# Reading a Binding Surface: An Antibody Fv on TusB

Our target is TusB from Methylomonas, a small protein of the sulfur relay that helps modify tRNA. Let's start with the surface that the antibody covers. Nothing here is measured: the structures and the binding effects alike are predictions from modelled complexes.

Target, TusB: MLHIVASSPVRPEWLERIGSGDDVVLLDAAALSARAGHRDNPLLQSVLDRECGVFVLREYAEACGLAPDAAMAGVAWTDYAGLVDLTVKHPVAHTWR

Starting binder, heavy then light chain: VH: QVQLVQSGAEVKKPGSSVKVSCKASGGSFRTYLISWVRQAPGQGLEWMGWIDPASGKANYAQKFQGRVIITADESSNTAYMELNSLKSEDTAVYYCAKLEHVYFYDRGGLNAWALDIWGQGTMVTVSS VL: DIVLTQTPLSLPVSLGDQASISCRSSQSVLDRYGRNSLHWYLQKPGQSPKLLIYKISNRASGVPDRFSGSGSGTDFTLKISRVEAEDLGVYFCSQQTRRFVFTFGAGTKLELK

A model of the two together, with the target as the first chain:
């Protein structure tokens, strides 16, 4: 499953059932949750620890002033083409607000 | 061009500790993971752990958990590896090495990085 | 953890020979994003390791085209088409996880006969 998270702070209940093979994309204000030192980093780290990808769309990160060098380790930066590939890879997607 | 310069060789007694420094120049220190790898005389390479200087998060190989402390100081662009309770088996050259911790994902897939820049190594000798 | 097994451990050659070094992994190094995290390093005598090839077959900057990497799944090969004196040393294969946990092969010493 692809989990699309569009608001911050990220709620643990949105991702509590996440498992290997799932991915998370951080959109809009949720991109800030990937900033190194953000209060949501422990939750995102638990996602990475479950062999799931955590992705930030560059366009949203730029709008929020988040540079790649300010993000936590293990986060992948993607563009719209990469997002399309993720939606193709996962036949089921869910958006959390 | 990124360079990693390590502190000088050390001779230690069993039971003591050693702290090796690794100073980065060039590039953006915040974008690196600084990994520590050791090599006993005539032996292969053994990964010890890494530090993310941006977050201060460290990860350790299970073999070294509880004996190694890896830290970073962004203000000086320096990473440190401290190994406690030294034994003669800890005699080795200790290397720091960097990789970019930022993954990029595009139509070509996920771009992964290797340990592309290594420090010169620090010889640590543990003898009774 | 993934175990990397290199063969041979020692490879005597004459200058100008073709050399071939094998690395076998205990599990596939391909993740579900198509990433291949197998890399090769050369450590010359008295020096630190240097990145030679990353992602199976990509030469690092400044690495001559006589070096080539290949393989898939669990079986990987580094080839040197014509060994030069500067190529002597110990070759290590390595891999890492998404959590940047690294493992190394035991090394292959390329040395003169």
């Amino acid at each position: 499953m692809l989990h699309i998270v569009a608001s911050s702070p990220v709620r643990p209940e949105w991702l509590e059932r996440i498992g290997s093979g799932d991915d998370v994309v951080l959109l809009d204000a949720a991109a800030l949750s990937a900033r190194a030192g953000h209060r949501d980093n422990p939750l995102l780290q638990s996602v990475l620890d479950r062999e799931c990808g955590v992705f930030v769309l560059r366009e949203y990160a730029e709008a929020c002033g988040l540079a790649p060098d300010a993000a936590m380790a293990g986060v992948a930066w993607t563009d719209y083409a990469g997002l399309v590939d993720l939606t193709v890879k996962h036949p089921v997607a869910h958006t959390w607000r | 061009q990124v360079q990693l310069v390590q502190s000088g060789a050390e001779v230690k007694k069993p039971g003591s500790s050693v702290k090796v420094s690794c100073k980065a120049s060039g590039g953006s220190f915040r974008t690196y993971l600084i990994s520590w790898v050791r090599q006993a005389p005539g032996q292969g390479l053994e990964w010890m752990g890494w530090i993310d200087p941006a977050s201060g998060k460290a990860n350790y190989a299970q073999k070294f958990q509880g004996r190694v402390i890896i830290t970073a100081d962004e203000s000086s662009n320096t990473a440190y590896m401290e190994l406690n309770s030294l034994k003669s088996e800890d005699t080795a050259v200790y290397y720091c090495a960097k990789l970019e911790h930022v993954y990029f994902y595009d139509r070509g897939g996920l771009n992964a990085w290797a340990l592309d820049i290594w420090g010169q190594g620090t010889m640590v000798t543990v003898s009774s | 953890d993934i175990v990397l097994t290199q063969t041979p451990l020692s490879l005597p050659v004459s200058l100008g020979d073709q050399a071939s070094i094998s690395c076998r992994s205990s599990q596939s190094v391909l993740d579900r994003y198509g990433r291949n995290s197998l890399h090769w390093y050369l450590q010359k005598p008295g020096q630190s390791p240097k990145l030679l090839i990353y992602k199976i077959s990509n030469r690092a900057s400044g690495v001559p085209d006589r070096f080539s990497g290949s393989g898939s799944g669990t079986d990987f090969t580094l080839k040197i088409s014509r060994v030069e004196a500067e190529d002597l040393g110990v070759y290590f294969c390595s891999q890492q996880t998404r959590r940047f946990v690294f493992t190394f092969g035991a090394g292959t010493k390329l040395e003169l006969k």

Numbering runs sequentially along each chain. On the target, the covered surface has three parts. The first is a helix carrying Q45 and D49, beside a loop of small residues around A73 and G74. The second is a strand through A76, W77 and T78, close to F55, D85 and L86. The third is an acidic corner with D22, D23 and E51.

In the starting model, the heavy chain takes the first two parts. Its CDR-H2 K57 lies against Q45, and its long CDR-H3 runs along the strand, with Y105 reaching F55 and L86. The light chain takes the acidic corner, where R32 pairs with D23. This is our first working design.

## 1. Heavy Y103G/light Y33S

With heavy Y103G/light Y33S in place, the binder is predicted to match the working design, which stays as it is. Heavy Y103, in CDR-H3, packs against target G74 and A76 and shares a backbone hydrogen bond with W77; G103 keeps none of this. Light Y33, in CDR-L1, hydrogen-bonds to D23 and packs on F55, while S33 only grazes F55 and K89. The pose moves, and heavy T31 picks up a hydrogen bond to the backbone of D69. Such gains may offset the losses.

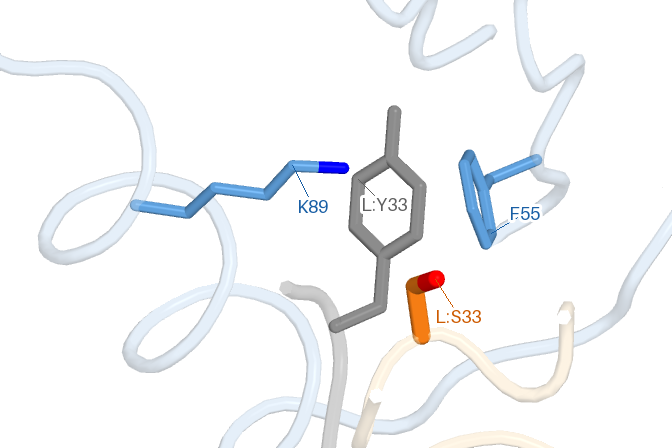
Close-up of light Y33S near target F55 and K89, with the old side chain gray, the new one orange and the target blue; the old binder is laid onto the new pose. The close-ups each come from a single predicted structure, whose polar contacts are dashed; only those that persist from model to model count as bonds in the text.

## 2. Heavy D52N/A54G

In this model, heavy D52N/A54G renders the binder stickier toward the target than the working design, so both mutations are carried forward. Both sit in CDR-H2. D52 has only a light touch on target A73, whereas N52 hydrogen-bonds to Q45. A54 skims D69, and G54 makes no steady contact. Asparagine's neutral amide probably suits the amide of Q45, though the pair is tested together and neither mutation can claim the credit alone.

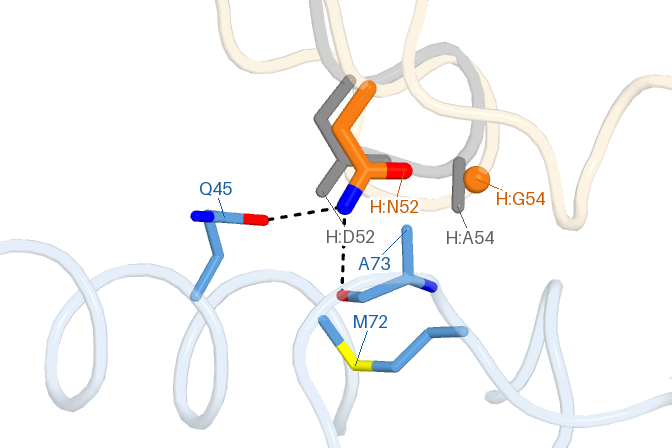
Close-up of heavy D52N and A54G near target Q45, M72 and A73, with the old binder laid onto the new pose.

## 3. Heavy T31F/light F100Y

Our model estimates that heavy T31F/light F100Y diminishes binding, and the working design stands. In CDR-H1, T31 packs on target A70 and A71; F31 covers A36, D69 and A70 instead. In CDR-L3, F100 packs on G74, but Y100 hardly reaches it. Elsewhere, heavy K57 loses its salt bridge with D49. That lost charge pairing may outweigh the extra surface under F31.

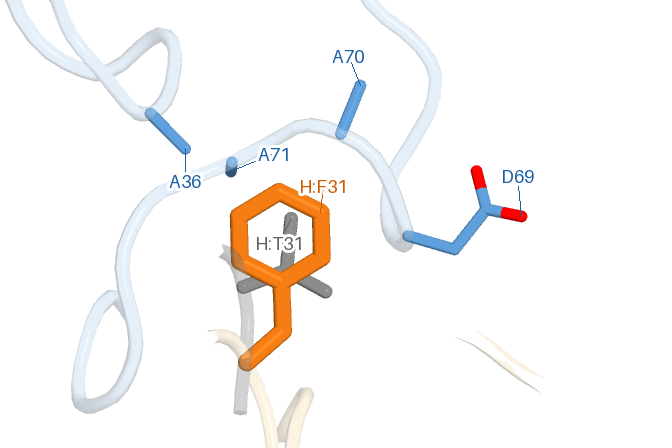
Close-up of heavy T31F near target A36, D69, A70 and A71.

## 4. Heavy G54H/light R32H

With heavy G54H/light R32H in place, the binder is predicted to underperform the working design, which is kept. In CDR-H2, G54 touches nothing steadily, and H54 adds only a faint contact with target G37 and N41. In CDR-L1, R32 forms a salt bridge with D23 and hydrogen-bonds to the backbone of G21, D22 and E51. H32 still packs on G21 and hydrogen-bonds to D23, but the salt bridge is gone. Histidine is mostly uncharged at neutral pH, so it is likely a weaker partner for this acidic corner.

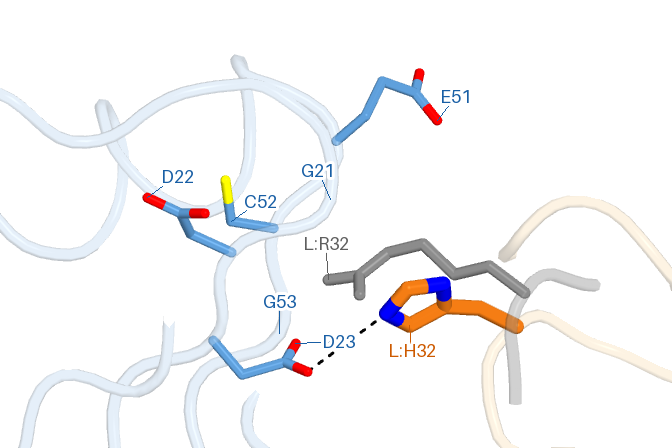
Close-up of light R32H near target G21, D22, D23, E51, C52 and G53.

## 5. Heavy S55Y/light Y33Q

In this model, heavy S55Y/light Y33Q renders the binder far less sticky toward the target, and neither mutation is kept. Y55, in CDR-H2, actually gains ground: where S55 packs on target Q45, the tyrosine also reaches N41, P42 and M72. Light Q33 goes the other way, keeping F55 but losing D23 and L86. The whole pose shifts, and heavy T31, H101 and V102 each lose a contact. One plausible reason is that glutamine lacks the aromatic ring that Y33 lays against F55 and L86.

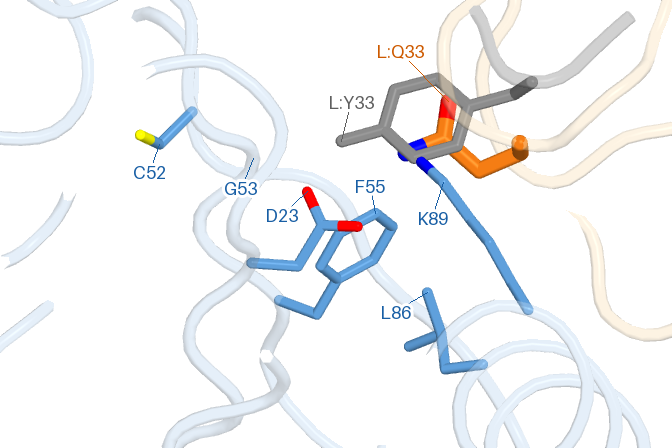
Close-up of light Y33Q near target D23, C52, G53, F55, L86 and K89.

## 6. Heavy L33W/N52W

Our model estimates that heavy L33W/N52W strongly diminishes binding, so the working design is unchanged. L33, in CDR-H1, packs on target A73, and N52, in CDR-H2, hydrogen-bonds to Q45. With two tryptophans there, the model finds no placement it can trust, so there are no new contacts to read. Two large side chains may simply be too bulky for this spot.

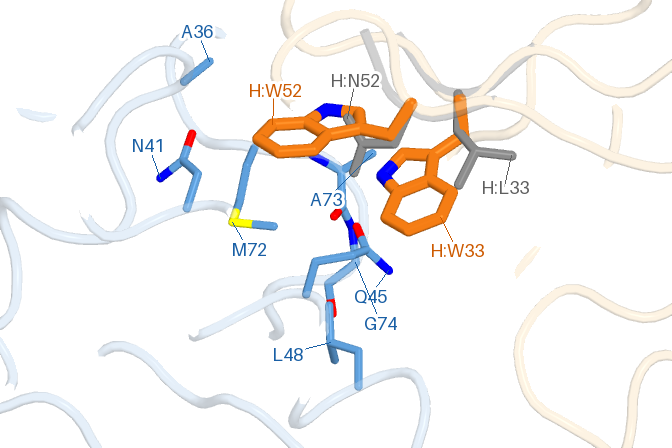
Close-up of heavy N52W and L33W near target A36, N41, Q45, L48, M72, A73 and G74, with the variant laid onto the earlier design's pose.

## 7. Heavy N52D/Y105R

With heavy N52D/Y105R in place, the binder is predicted to fall far short of the working design, which we keep. N52D restores the starting residue, in place of the asparagine that hydrogen-bonds to target Q45. Y105, in CDR-H3, packs on F55, G82 and L86, and hydrogen-bonds to D85. The variant's pose is too uncertain to show what replaces these contacts. Arginine could pair with D85, but it has no aromatic ring to set against F55 and L86, which may be the larger cost.

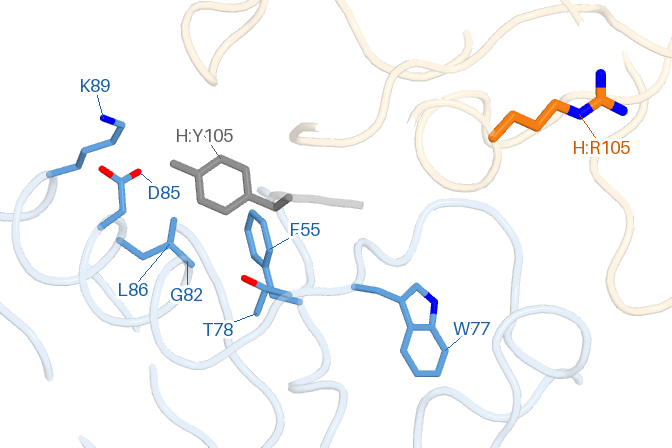
Close-up of heavy Y105R near target F55, W77, T78, G82, D85, L86 and K89, with the variant laid onto the earlier design's pose.

## 8. Light R32W/R99M

In this model, light R32W/R99M renders the binder far less sticky toward the target, and the working design holds. R32 is the CDR-L1 residue paired with target D23, and R99, in CDR-L3, packs on L48. The model commits to no position for either replacement. Both mutations remove a positive charge near an acidic surface, which is a likely reason for the loss, though the two can't be separated.

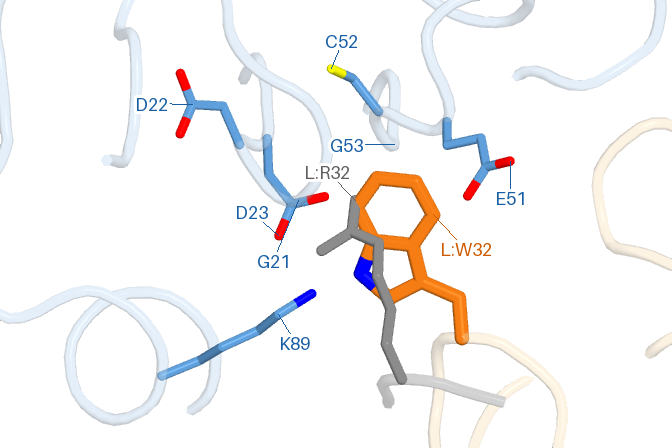
Close-up of light R32W near target G21, D22, D23, E51, C52, G53 and K89.

## 9. Heavy K57H/W113G

Our model estimates that heavy K57H/W113G diminishes binding, and both mutations are dropped. K57, in CDR-H2, packs on target Q45 and forms a salt bridge with D49. H57 stays close to both and hydrogen-bonds to D49, but without the salt bridge. W113, in CDR-H3, only brushes G74, and G113 leaves it alone. The lost charge pairing at D49 is a reasonable suspect.

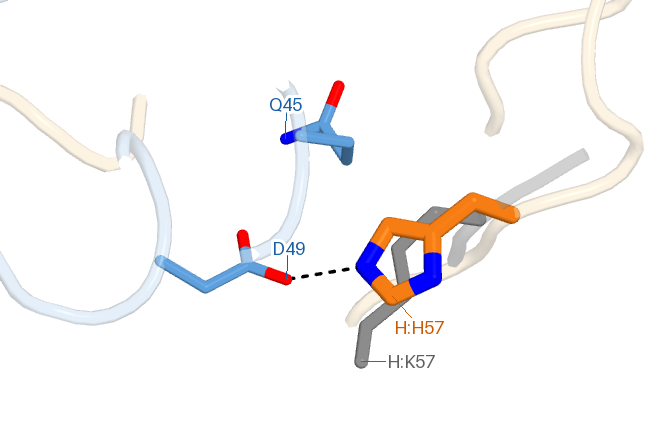
Close-up of heavy K57H near target Q45 and D49.

## 10. Heavy K57Y/H101M

With heavy K57Y/H101M in place, the binder is predicted to do much worse than the working design, which remains. K57 is again the lysine paired with target D49. H101, in CDR-H3, packs on D69 and hydrogen-bonds to the backbone of P68. The new pose can't be relied on, so the replacements' contacts are unknown. Both mutations swap a polar side chain for one less able to make these interactions, which may explain the drop.

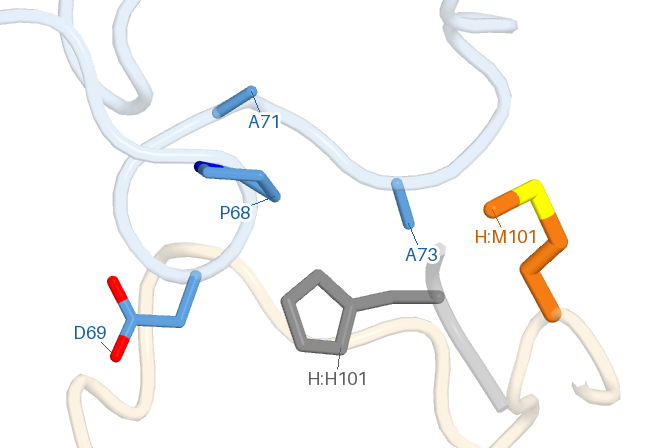
Close-up of heavy H101M near target P68, D69, A71 and A73, with the variant laid onto the earlier design's pose.

## 11. Heavy N52E/K57Y

In this model, heavy N52E/K57Y renders the binder less sticky toward the target, so the working design carries on. Both positions are in CDR-H2. E52 gives up the hydrogen bond to target Q45 and packs on A73, while Y57 retains only a glancing contact with Q45 and D49. The swap removes a positive charge near D49 and adds a negative one nearby, probably a poor trade.

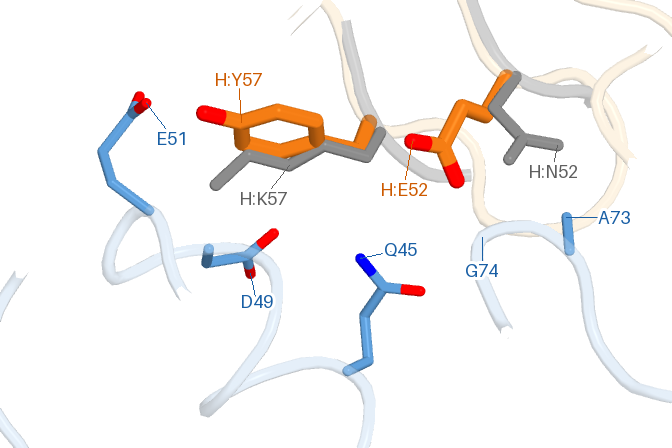
Close-up of heavy N52E and K57Y near target Q45, D49, E51, A73 and G74, with the old binder laid onto the new pose.

## 12. Heavy F104N/D106S

Our model estimates that heavy F104N/D106S boosts binding, and both mutations join the working design. They sit in CDR-H3. F104 packs on target W77; D106 forms a salt bridge with R58 but also lies near the like charge of D79. Neither N104 nor S106 makes a steady contact. The pose shifts, bringing H101 onto A76 and W77. Relief from the repulsion at D79 may help, but the contacts don't fully explain the gain.

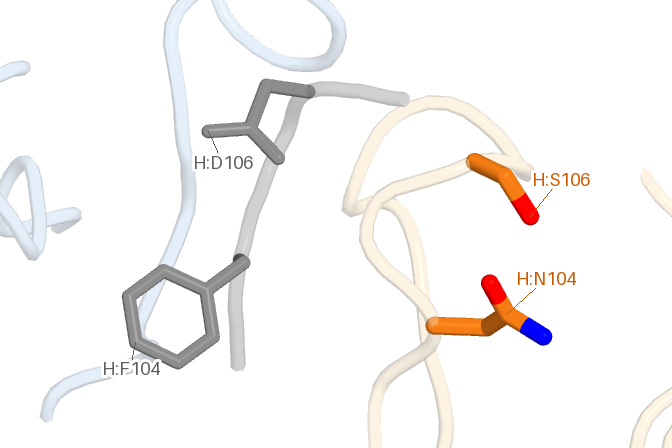
Close-up of heavy D106S and F104N, with the old binder laid onto the new pose and no target residue close enough to be drawn.

## 13. Heavy T31F/Y103F

With heavy T31F/Y103F in place, the binder is predicted to fall well behind the working design, which is retained. In the current pose, T31 packs on target A71 and Y103 on W77. The model has no firm view of where either phenylalanine goes. Y103F removes only a hydroxyl, and the contacts listed for the tyrosine don't say why that should matter, so the cause stays open.

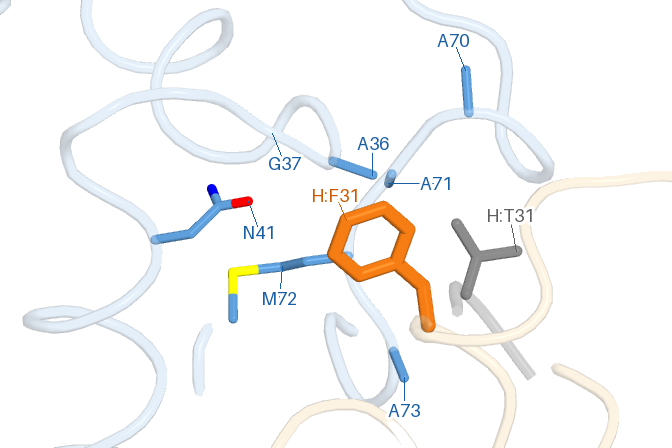
Close-up of heavy T31F near target A36, G37, N41, A70, A71, M72 and A73, with the variant laid onto the earlier design's pose.

## 14. Heavy Y103G/light Y33G

In this model, heavy Y103G/light Y33G renders the binder far less sticky toward the target, and the working design stays put. Heavy Y103 packs on target W77. Light Y33 hydrogen-bonds to D23 and packs on F55 and L86. No dependable pose emerges for the variant. Glycine has no side chain to replace either ring, which may be the problem, although trial 1 removed the same two rings from an earlier design without a predicted loss.

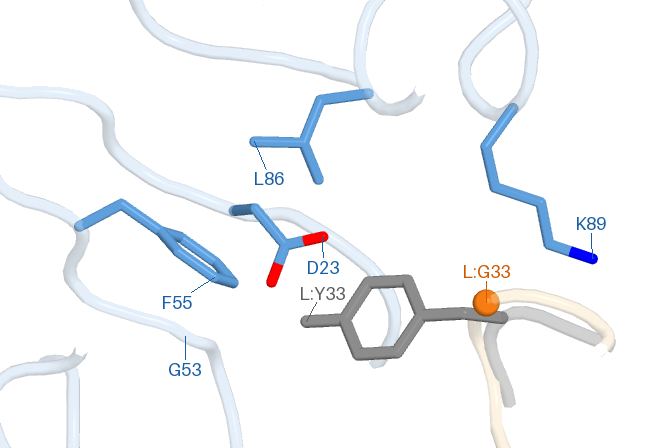
Close-up of light Y33G near target D23, G53, F55, L86 and K89, with the variant laid onto the earlier design's pose.

## 15. Heavy H101Q/light L30V

Our model estimates that heavy H101Q/light L30V boosts binding, so both mutations are carried forward. In CDR-H3, H101 packs on target A76 and W77 and hydrogen-bonds to the backbone of W77. Q101 keeps that bond, adds one to the backbone of V75, and still packs on A76. Light position 30, in CDR-L1, has no steady contact before or after. Glutamine's amide likely suits this exposed backbone, though the light-chain mutation is not ruled out as a contributor.

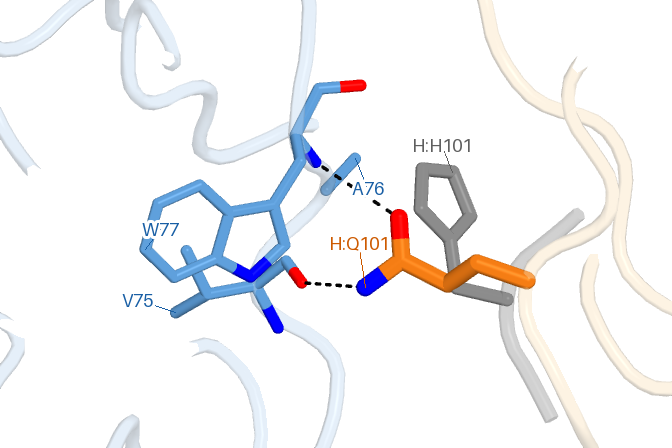
Close-up of heavy H101Q near target V75, A76 and W77.

## 16. Heavy G108F/light R32L

With heavy G108F/light R32L in place, the binder is predicted to trail the working design by a wide margin, and neither mutation is kept. G108, in CDR-H3, lightly touches target D79, and F108 lightly touches T78. Light L32 packs on E51 but loses the salt bridge with D23 and the hydrogen bonds to the backbone of G21 and E51. The pose shifts too. An uncharged, greasy side chain is probably a poor match for this acidic corner.

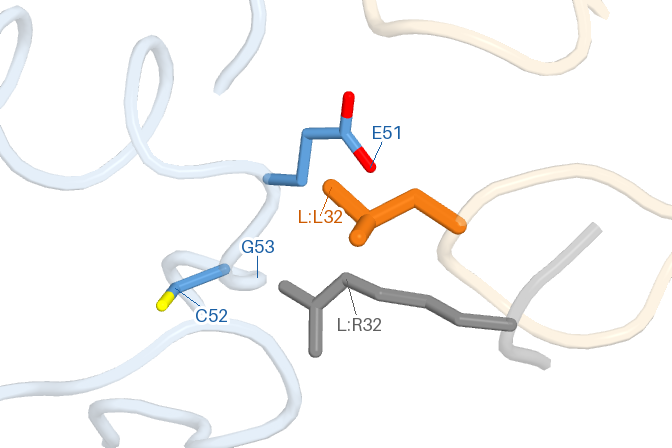
Close-up of light R32L near target E51, C52 and G53, with the old binder laid onto the new pose.

## 17. Heavy L33A/light Q96N

In this model, heavy L33A/light Q96N renders the binder far less sticky toward the target, and the working design stands. L33, in CDR-H1, packs on target A73, while the smaller A33 scarcely meets it. Light position 96, in CDR-L3, touches nothing steadily in either form. The pose shifts, and Q101 loses A76 and its bond to the backbone of W77. The lost bulk at position 33 is the likelier cause, but the pairing leaves some doubt.

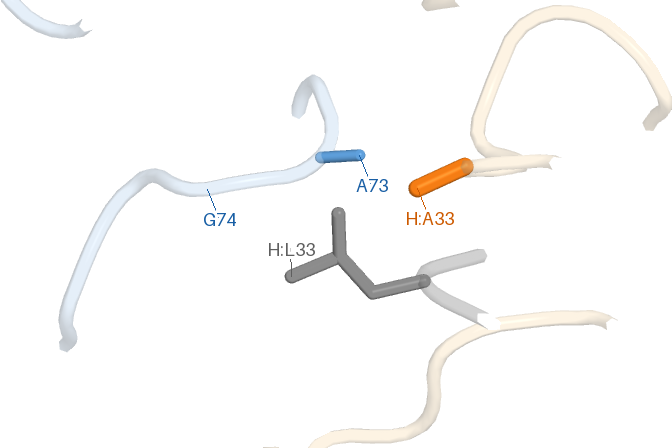
Close-up of heavy L33A near target A73 and G74.

## The design we end with

The best design is the one from trial 15, predicted to bind far better than the start. It carries heavy D52N, A54G, H101Q, F104N and D106S, plus light L30V.

Final binder, heavy then light chain: VH: QVQLVQSGAEVKKPGSSVKVSCKASGGSFRTYLISWVRQAPGQGLEWMGWINPGSGKANYAQKFQGRVIITADESSNTAYMELNSLKSEDTAVYYCAKLEQVYNYSRGGLNAWALDIWGQGTMVTVSS VL: DIVLTQTPLSLPVSLGDQASISCRSSQSVVDRYGRNSLHWYLQKPGQSPKLLIYKISNRASGVPDRFSGSGSGTDFTLKISRVEAEDLGVYFCSQQTRRFVFTFGAGTKLELK

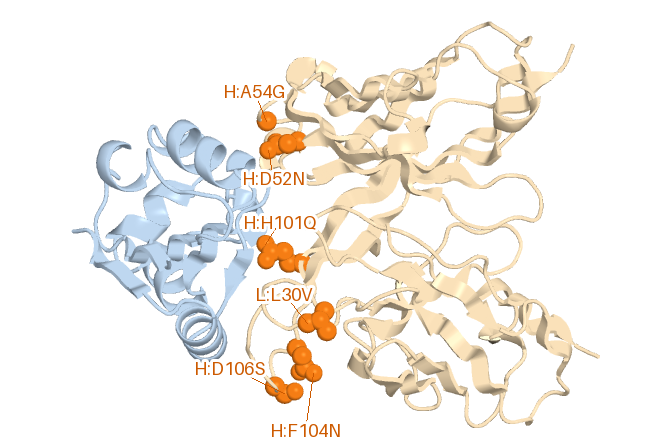
The whole final complex, with the target pale blue, the binder pale orange, and the side chains that differ from the start shown as orange spheres.

## What this target wants from a binder

At the acidic corner, the predictions favor arginine at light 32, facing target D23 and E51. Histidine, tryptophan and leucine all rank lower there, each alongside another mutation. Next to it, light Y33 offers both a ring for F55 and L86 and a hydrogen bond to D23. Glutamine and glycine coincide with large losses, though serine once came out level.

Along the helix, they favor a neutral amide at heavy 52, near Q45, over an acid or a tryptophan, and a lysine at heavy 57, near D49. Heavy L33 seems to need middling bulk against A73: both alanine and tryptophan accompany large drops. Phenylalanine at heavy 31 fares poorly in both of its trials.

On the strand, glutamine at heavy 101 looks well suited to the backbone of V75 and W77. Small, uncharged polar residues at heavy 104 and 106 arrive with a gain, even without contacts of their own. What to avoid, on this evidence, is negative charge near D49 or D79, and giving up positive charge around D23 and E51. Most mutations were tested in pairs, so these are leanings to test one at a time, not rules.